# Mutating a nanobody against a HicB family antitoxin

The target is a HicB family antitoxin protein from Lactiplantibacillus mudanjiangensis.

Target sequence: MTETWRVYPVIMSYVPANQPTPYLVEIPAFQGETQGRSVADGMRQARTYMGLAASELIVRGKEVPASETHLPVVSAPTIVTLVEVEIGQV

Starting nanobody, numbered sequentially along the chain: QVQLQESGGGLVQAGGSLRLSCAASGTLFMLSNMGWYRQAPGKQREWVAGINNQGRTNYADFVKGRFTISRDNAKNTVFLQMNSLKPEDTAVYYCNRIRWRTKTAEGPWGKGTQVTVSS

Backbone model:
């Protein structure tokens, strides 16, 4: 069955020189990056990034990365979390 | 694989303006962070301006207030509006995909576009 929702690790680093979006957001499963104004905004931006990237892969007939629950090891104050993404349909 | 083509350079008098364009081919342009770099004769290539995949901009200190980077995702194009040009802005200008944190170029360089500012 087609998996509708997947989860991926997201890594957020606070870089104050990068205002107004000081949270740099890495998305390893898609070799991507984005940014946020806050931790919560970074999570939302990551979800949007992954949804768009997954949709493009589907349109091109490419595989979308499987869910990944193994979180990379990071040092404080870097934040690592899982973000769910609806994979999907038009 | 993204291919990039710079255009819009030319000869202009000091105080003048030019608008550079960077046409990208390939699919995922809207997810890419983009930047402009320049290289004057005998100097290292240096970062000028960046625009991330959310449309936020950042500029090198030497060009703040004079240059504006923008993007049109529907046309897969990045622009650099250059105002109040100075002779020290003379260089070949390049665009590239970038890592936003480091401003490091991620892809191969194009041919660039020559900007020459006369006094």
């Amino acid at each position: 069955m087609t998996e509708t929702w997947r989860v991926y690790p997201v890594i957020m680093s606070y870089v104050p020189a990068n205002q107004p979006t000081p949270y740099l957001v890495e998305i390893p499963a898609f070799q991507g990056e984005t940014q946020g104004r806050s931790v919560a905004d970074g999570m939302r931006q990551a979800r949007t990034y992954m949804g768009l990237a997954a949709s493009e892969l589907i349109v091109r007939g490419k595989e979308v990365p499987a869910s990944e629950t193994h979180l990379p090891v990071v040092s404080a104050p870097t934040i690592v979390t899982l973000v769910e993404v609806e994979i999907g349909q038009v | 694989q993204v291919q990039l083509q710079e255009s819009g350079g030319g000869l202009v008098q000091a105080g003048g303006s030019l608008r550079l364009s960077c046409a990208a081919s390939g699919t995922l342009f809207m997810l890419s962070n983009m930047g402009w770099y320049r290289q004057a004769p005998g100097k290292q290539r240096e970062w000028v301006a960046g625009i991330n995949n959310q449309g936020r901009t950042n500029y090198a200190d030497f060009v703040k207030g004079r240059f504006t980077i923008s993007r049109d995702n529907a046309k897969n194009t990045v622009f650099l509006q250059m105002n109040s040009l100075k002779p020290e802005d003379t260089a070949v200008y390049y665009c590239n995909r970038i890592r936003w944190r480091t401003k490091t170029a991620e892809g191969p360089w194009g041919k660039g576009t020559q900007v020459t500012v006369s006094s």

All structures and binding effects described here were predicted by computation, and none was measured.

## Trial 1: R99I

The R99I variant showed reduced predicted binding compared with the starting nanobody, the current lead. The mutation exchanged a long, positive side chain in CDR3 for a branched hydrophobic one. Neither design could be placed reliably on the target, so contacts offered no explanation.

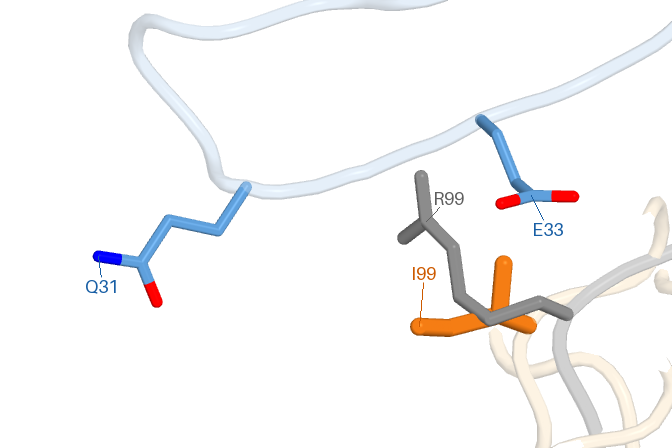
Binder mutation R99I near target Q31 and E33, with the old side chain gray, the new one orange and target residues blue. These views use one predicted model apiece and draw its polar contacts as dashes; the description keeps to bonds found in a majority of the models.

## Trial 2: N53G

The N53G variant looked like a worse binder than the current lead in the prediction. Glycine removed a polar amide from CDR2 and allowed the backbone more freedom. Either might have mattered, but the binding geometry remained uncertain.

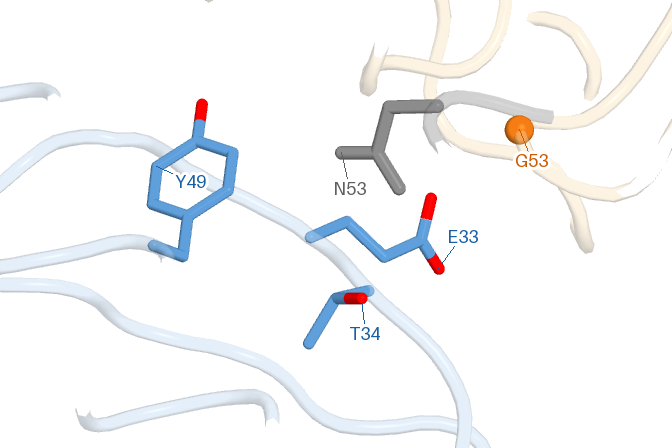
Binder mutation N53G with target E33, T34 and Y49.

## Trial 3: R99L

With R99L, the complex was predicted to form less readily. Leucine, like isoleucine, left this CDR3 position greasy and uncharged, and again there was no trustworthy interface to inspect.

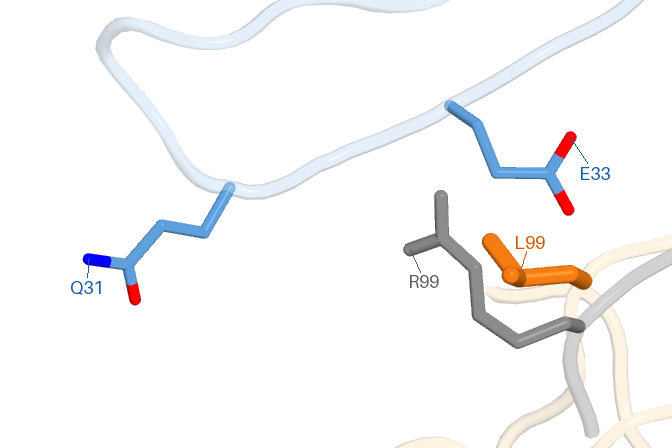
Binder mutation R99L beside target Q31 and E33.

## Trial 4: N33S

With N33S in place, predicted binding stayed about level. The smaller serine in CDR1 formed a hydrogen bond with target E33, whereas the asparagine's partners had been unclear. That bond brought no evident advantage, and the mutation was not kept.

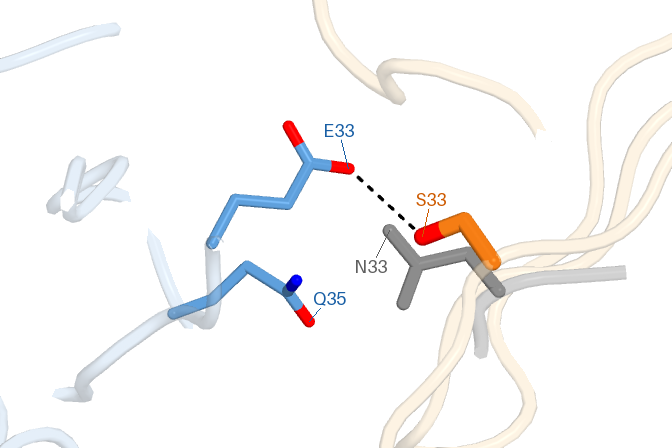
Binder mutation N33S with target E33 and Q35.

## Trial 5: R99S

Compared with the current lead, the binder carrying R99S showed a loss of predicted affinity. Its placement was also unresolved. Since a small polar residue and larger hydrophobic ones had all fallen short, arginine's charge or reach seemed to matter.

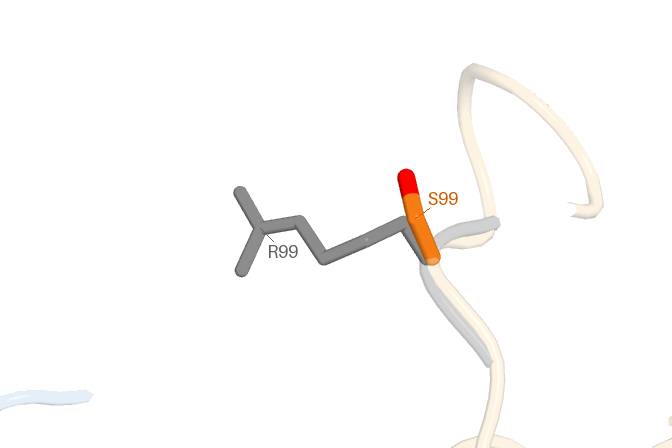
Binder mutation R99S, with the old binder laid onto the new pose and no target residue close enough to draw.

## Trial 6: M30F/I98V/W100F

The M30F/I98V/W100F variant showed weaker modelled binding. It put an aromatic ring in CDR1 and shrank two CDR3 side chains. With simultaneous mutations and no dependable model of the complex, the loss could not be assigned to any one of them.

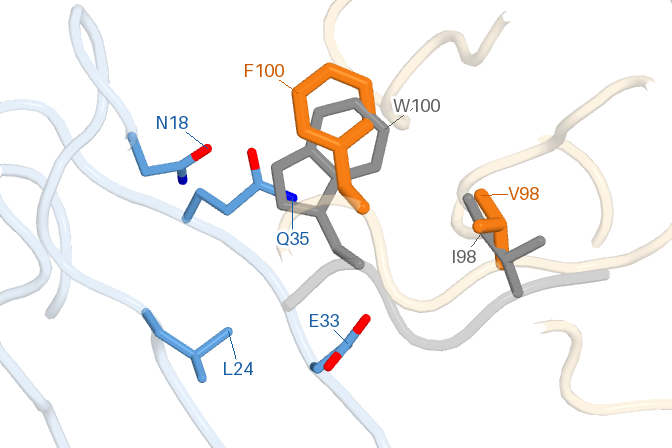
Binder mutations W100F and I98V with target N18, L24, E33 and Q35.

## Trial 7: I98F

The I98F variant was predicted to be a better binder and became the current lead. The nanobody now had a credible placement, yet the new CDR3 phenylalanine only grazed target E33. So little contact hardly explained the gain; the larger ring may instead have helped to shape the binder's own loop.

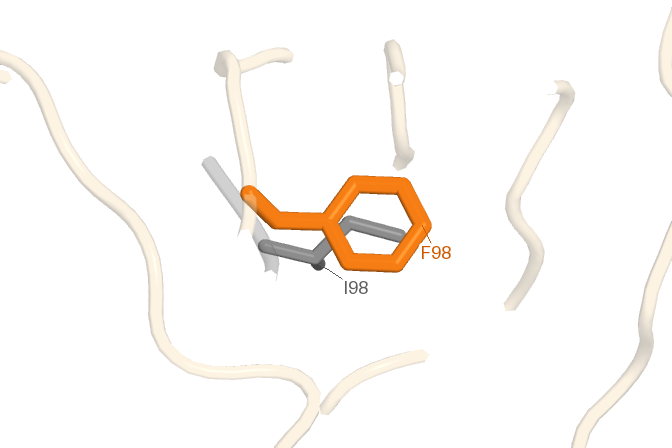
Binder mutation I98F, with no target residue near enough to be drawn.

## Trial 8: Q54L

Once Q54L was added, the complex was expected to form more readily, and the mutation was carried forward. The CDR2 glutamine had rested against target T21 and R37 and hydrogen-bonded to R37, D41 and the Q35 backbone. Leucine instead lay against target Q35 and the helix residue Q45, while binder R56 lost its packing against target N18.

Giving up hydrogen bonds need not be costly, because exposed polar groups can bond to water instead. Leucine may have gained more by covering the nonpolar stems of the target's glutamines.

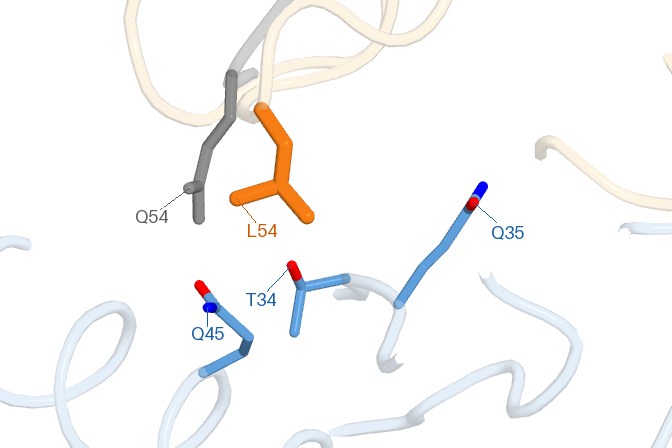
Binder mutation Q54L with target T34, Q35 and Q45, the old binder laid onto the new pose.

## Trial 9: R56N

With R56N in place, predicted binding rose, and this variant became the current lead. The CDR2 arginine had hydrogen-bonded to a target loop, through T21 and the backbone of N18 and Q19. Asparagine kept a bond to T21 and settled against P20. A shorter side chain may have fitted this loop more closely, with less flexibility to lose on binding.

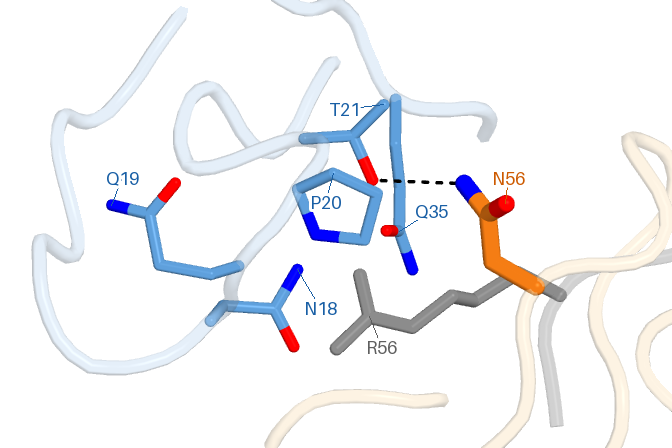
Binder mutation R56N with target N18, Q19, P20, T21 and Q35.

## Trial 10: N53V/W100Y/R101E

Relative to the current lead, the binder carrying N53V/W100Y/R101E showed a large loss of predicted affinity. In the lead, binder N53 hydrogen-bonded to target T34. Binder W100 bonded to target N18, lay against Q35 and made a backbone hydrogen bond with E33, while binder R101 brushed target S13, V15 and L24.

After the mutations, the nanobody no longer had a well-defined position. Removing an amide, shrinking a ring system and reversing a charge were all plausible causes, which this trial could not separate.

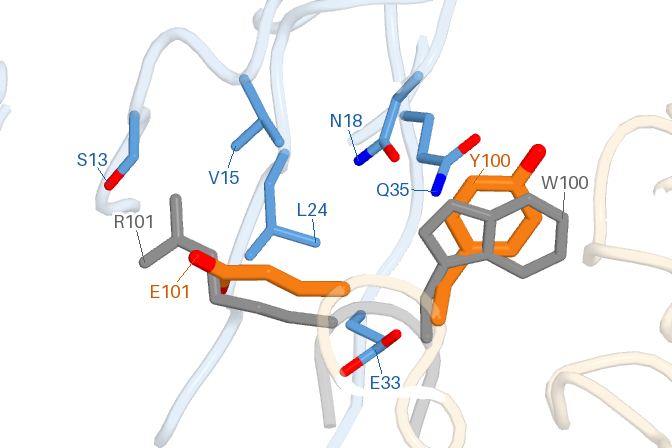
Binder mutations W100Y and R101E with target S13, V15, N18, L24, E33 and Q35.

## Trial 11: M30F

The M30F variant showed essentially unchanged predicted binding and was not adopted. The CDR1 methionine had only skimmed L52 on the target helix, whereas phenylalanine packed against it, and binder N33 gained contact with target E33. An aromatic ring is a reasonable partner for leucine, but fuller contact did not translate into a clear gain.

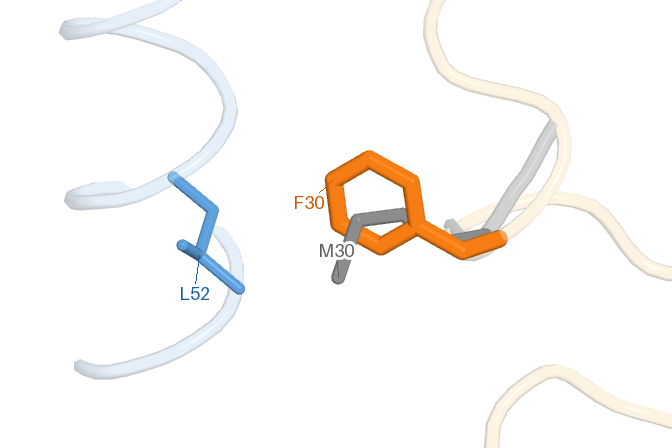
Binder mutation M30F beside target L52.

## Trial 12: R99A

In the prediction, the R99A variant looked like a poorer binder than the current lead. Binder R99 had lain along target E33, formed a salt bridge with it and hydrogen-bonded to the backbone of target Q31. Alanine retained only a faint contact with E33. This suggested a reason for the earlier losses here too: isoleucine, leucine and serine also lack a long, positive side chain to pair with the glutamate.

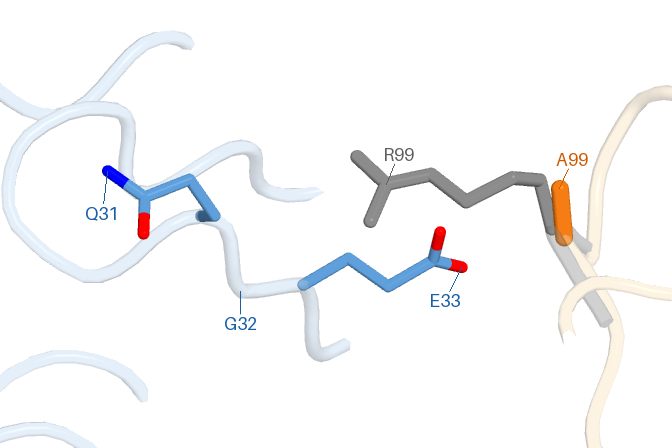
Binder mutation R99A with target Q31, G32 and E33.

## Trial 13: R101N

With R101N, the complex was predicted to form far less readily. The CDR3 arginine had made only glancing contact with target S13, V15 and L24, and asparagine actually packed against L24. Elsewhere, binder L28 lost contact with target E56.

These changes did not account well for so large a drop. Arginine's charge or its influence on the loop may have mattered more than its direct contacts implied.

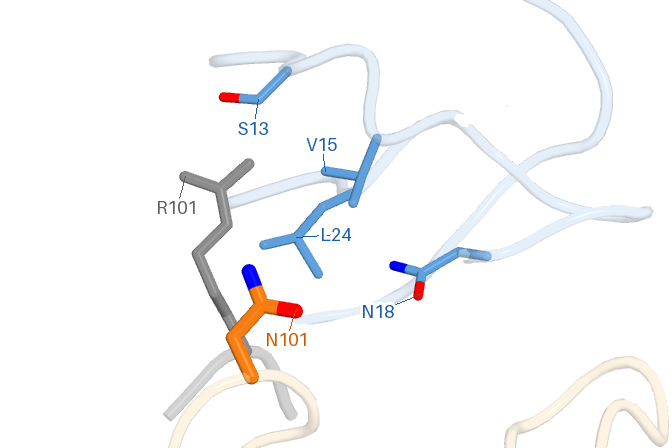
Binder mutation R101N with target S13, V15, N18 and L24.

## Trial 14: W100F

With W100F in place, predicted binding fell steeply. Phenylalanine preserved the backbone hydrogen bond to target E33 and the packing against Q35, but lost the bond to N18. A new salt bridge between binder R101 and target E26 did not compensate.

Tryptophan offers both a broad surface and a ring NH that can donate a hydrogen bond, and that combination probably suited this site. Both earlier variants that replaced it had also fared worse, although they carried other mutations.

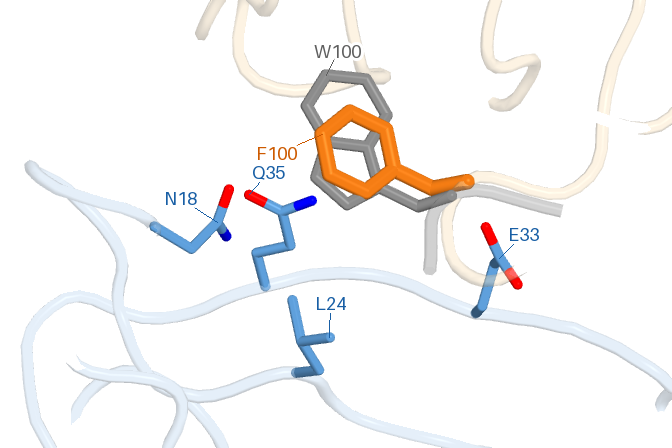
Binder mutation W100F with target N18, L24, E33 and Q35.

## Trial 15: R99L

Compared with the current lead, the binder carrying R99L lost predicted affinity, as it had in the starting background. This time the contacts were interpretable: the salt bridge to target E33 and the bond to the Q31 backbone vanished, leaving leucine just within reach of E33. Binder R101 gained a hydrogen bond to target S13, but hydrophobic bulk apparently could not replace the charge pair.

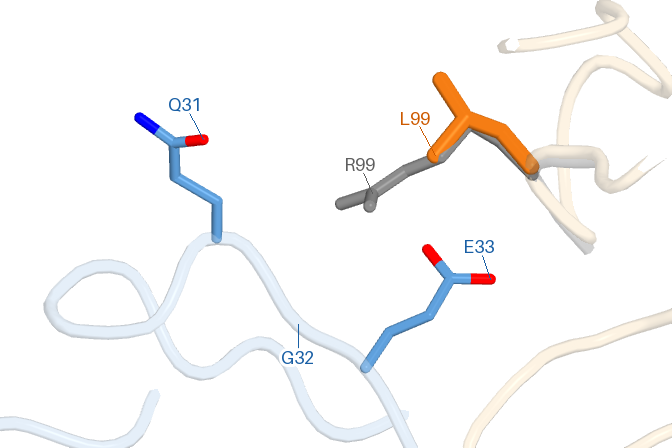
Binder mutation R99L with target Q31, G32 and E33.

## Trial 16: T27I

The T27I variant showed improved predicted binding and became the current lead. The CDR1 threonine had rested on target E56, while isoleucine only lightly touched R60 further along the helix. The contacts did not explain the gain, though replacing a hydroxyl with hydrocarbon may have favored a useful loop shape.

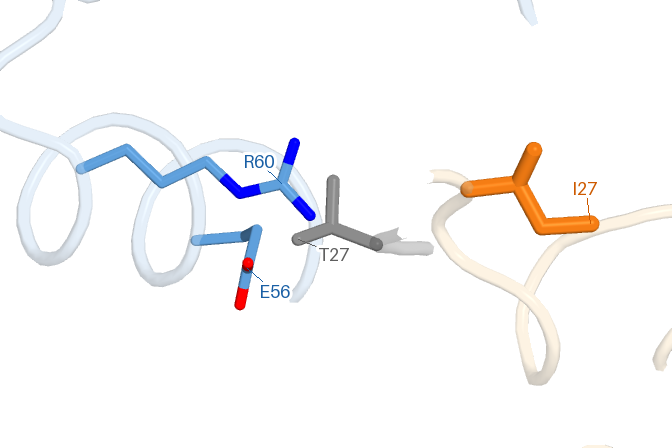
Binder mutation T27I with target E56 and R60.

## Trial 17: L28I/M30F/N56I

The L28I/M30F/N56I variant looked like a stronger binder in the prediction, and all three mutations were kept. In CDR1, I28 lay against target E56 as leucine had, and F30 again made fuller contact with target L52. In CDR2, I56 gave up asparagine's contact with target P20 and its hydrogen bond to T21, packing against T21 instead.

Better nonpolar fit may have helped, but no single mutation could be credited. M30F alone had been about neutral in an earlier lead.

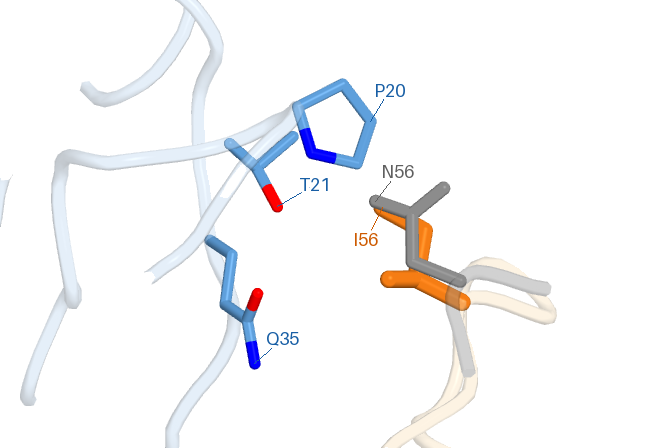
Binder mutation N56I with target P20, T21 and Q35.

## The final design

The best design overall carried T27I/L28I/M30F/Q54L/R56I/I98F. It was predicted to bind far better than the starting nanobody, with a confidently modelled interface.

Final sequence: QVQLQESGGGLVQAGGSLRLSCAASGIIFFLSNMGWYRQAPGKQREWVAGINNLGITNYADFVKGRFTISRDNAKNTVFLQMNSLKPEDTAVYYCNRFRWRTKTAEGPWGKGTQVTVSS

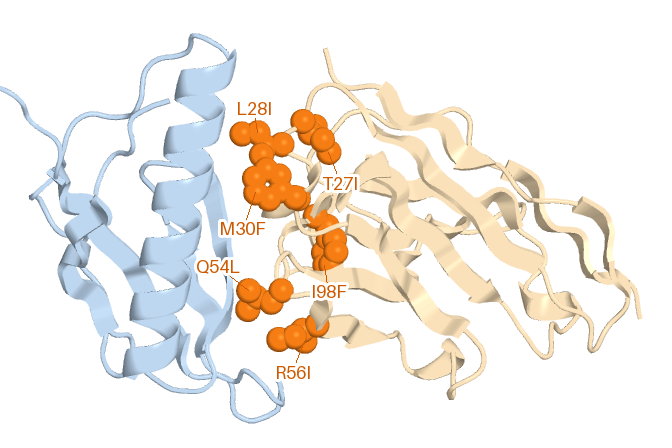
The whole final complex, with the target pale blue, the binder pale orange and side chains that differ from the start as orange spheres.

## What this target wants from a binder

The predictions favor a polar core against the target's strands. In CDR3, they call for arginine at 99 to pair with target E33 and reach the Q31 backbone, and tryptophan at 100 to bond with target N18 and cover L24 and Q35. Arginine is also preferred at 101, beside target L24, for less obvious reasons. Binder N53 and N33 supply hydrogen bonds to target T34 and E33, respectively, with serine tolerated at 33.

Around this core, the favored design is hydrophobic. Binder I28, F30 and L31 cover the helical surface formed by target Y49, L52, A53 and E56, although L31 was never varied. Binder L54 meets target Q45, and a compact residue at binder position 56 meets target T21. Binder F98 and I27 are favored despite little direct contact.

The predictions argue against removing the positive charge at binder position 99 or 101, shrinking W100, or replacing N53 with glycine. They also caution against judging a mutation by its hydrogen bonds alone, since both Q54L and R56N gave some up and improved predicted binding.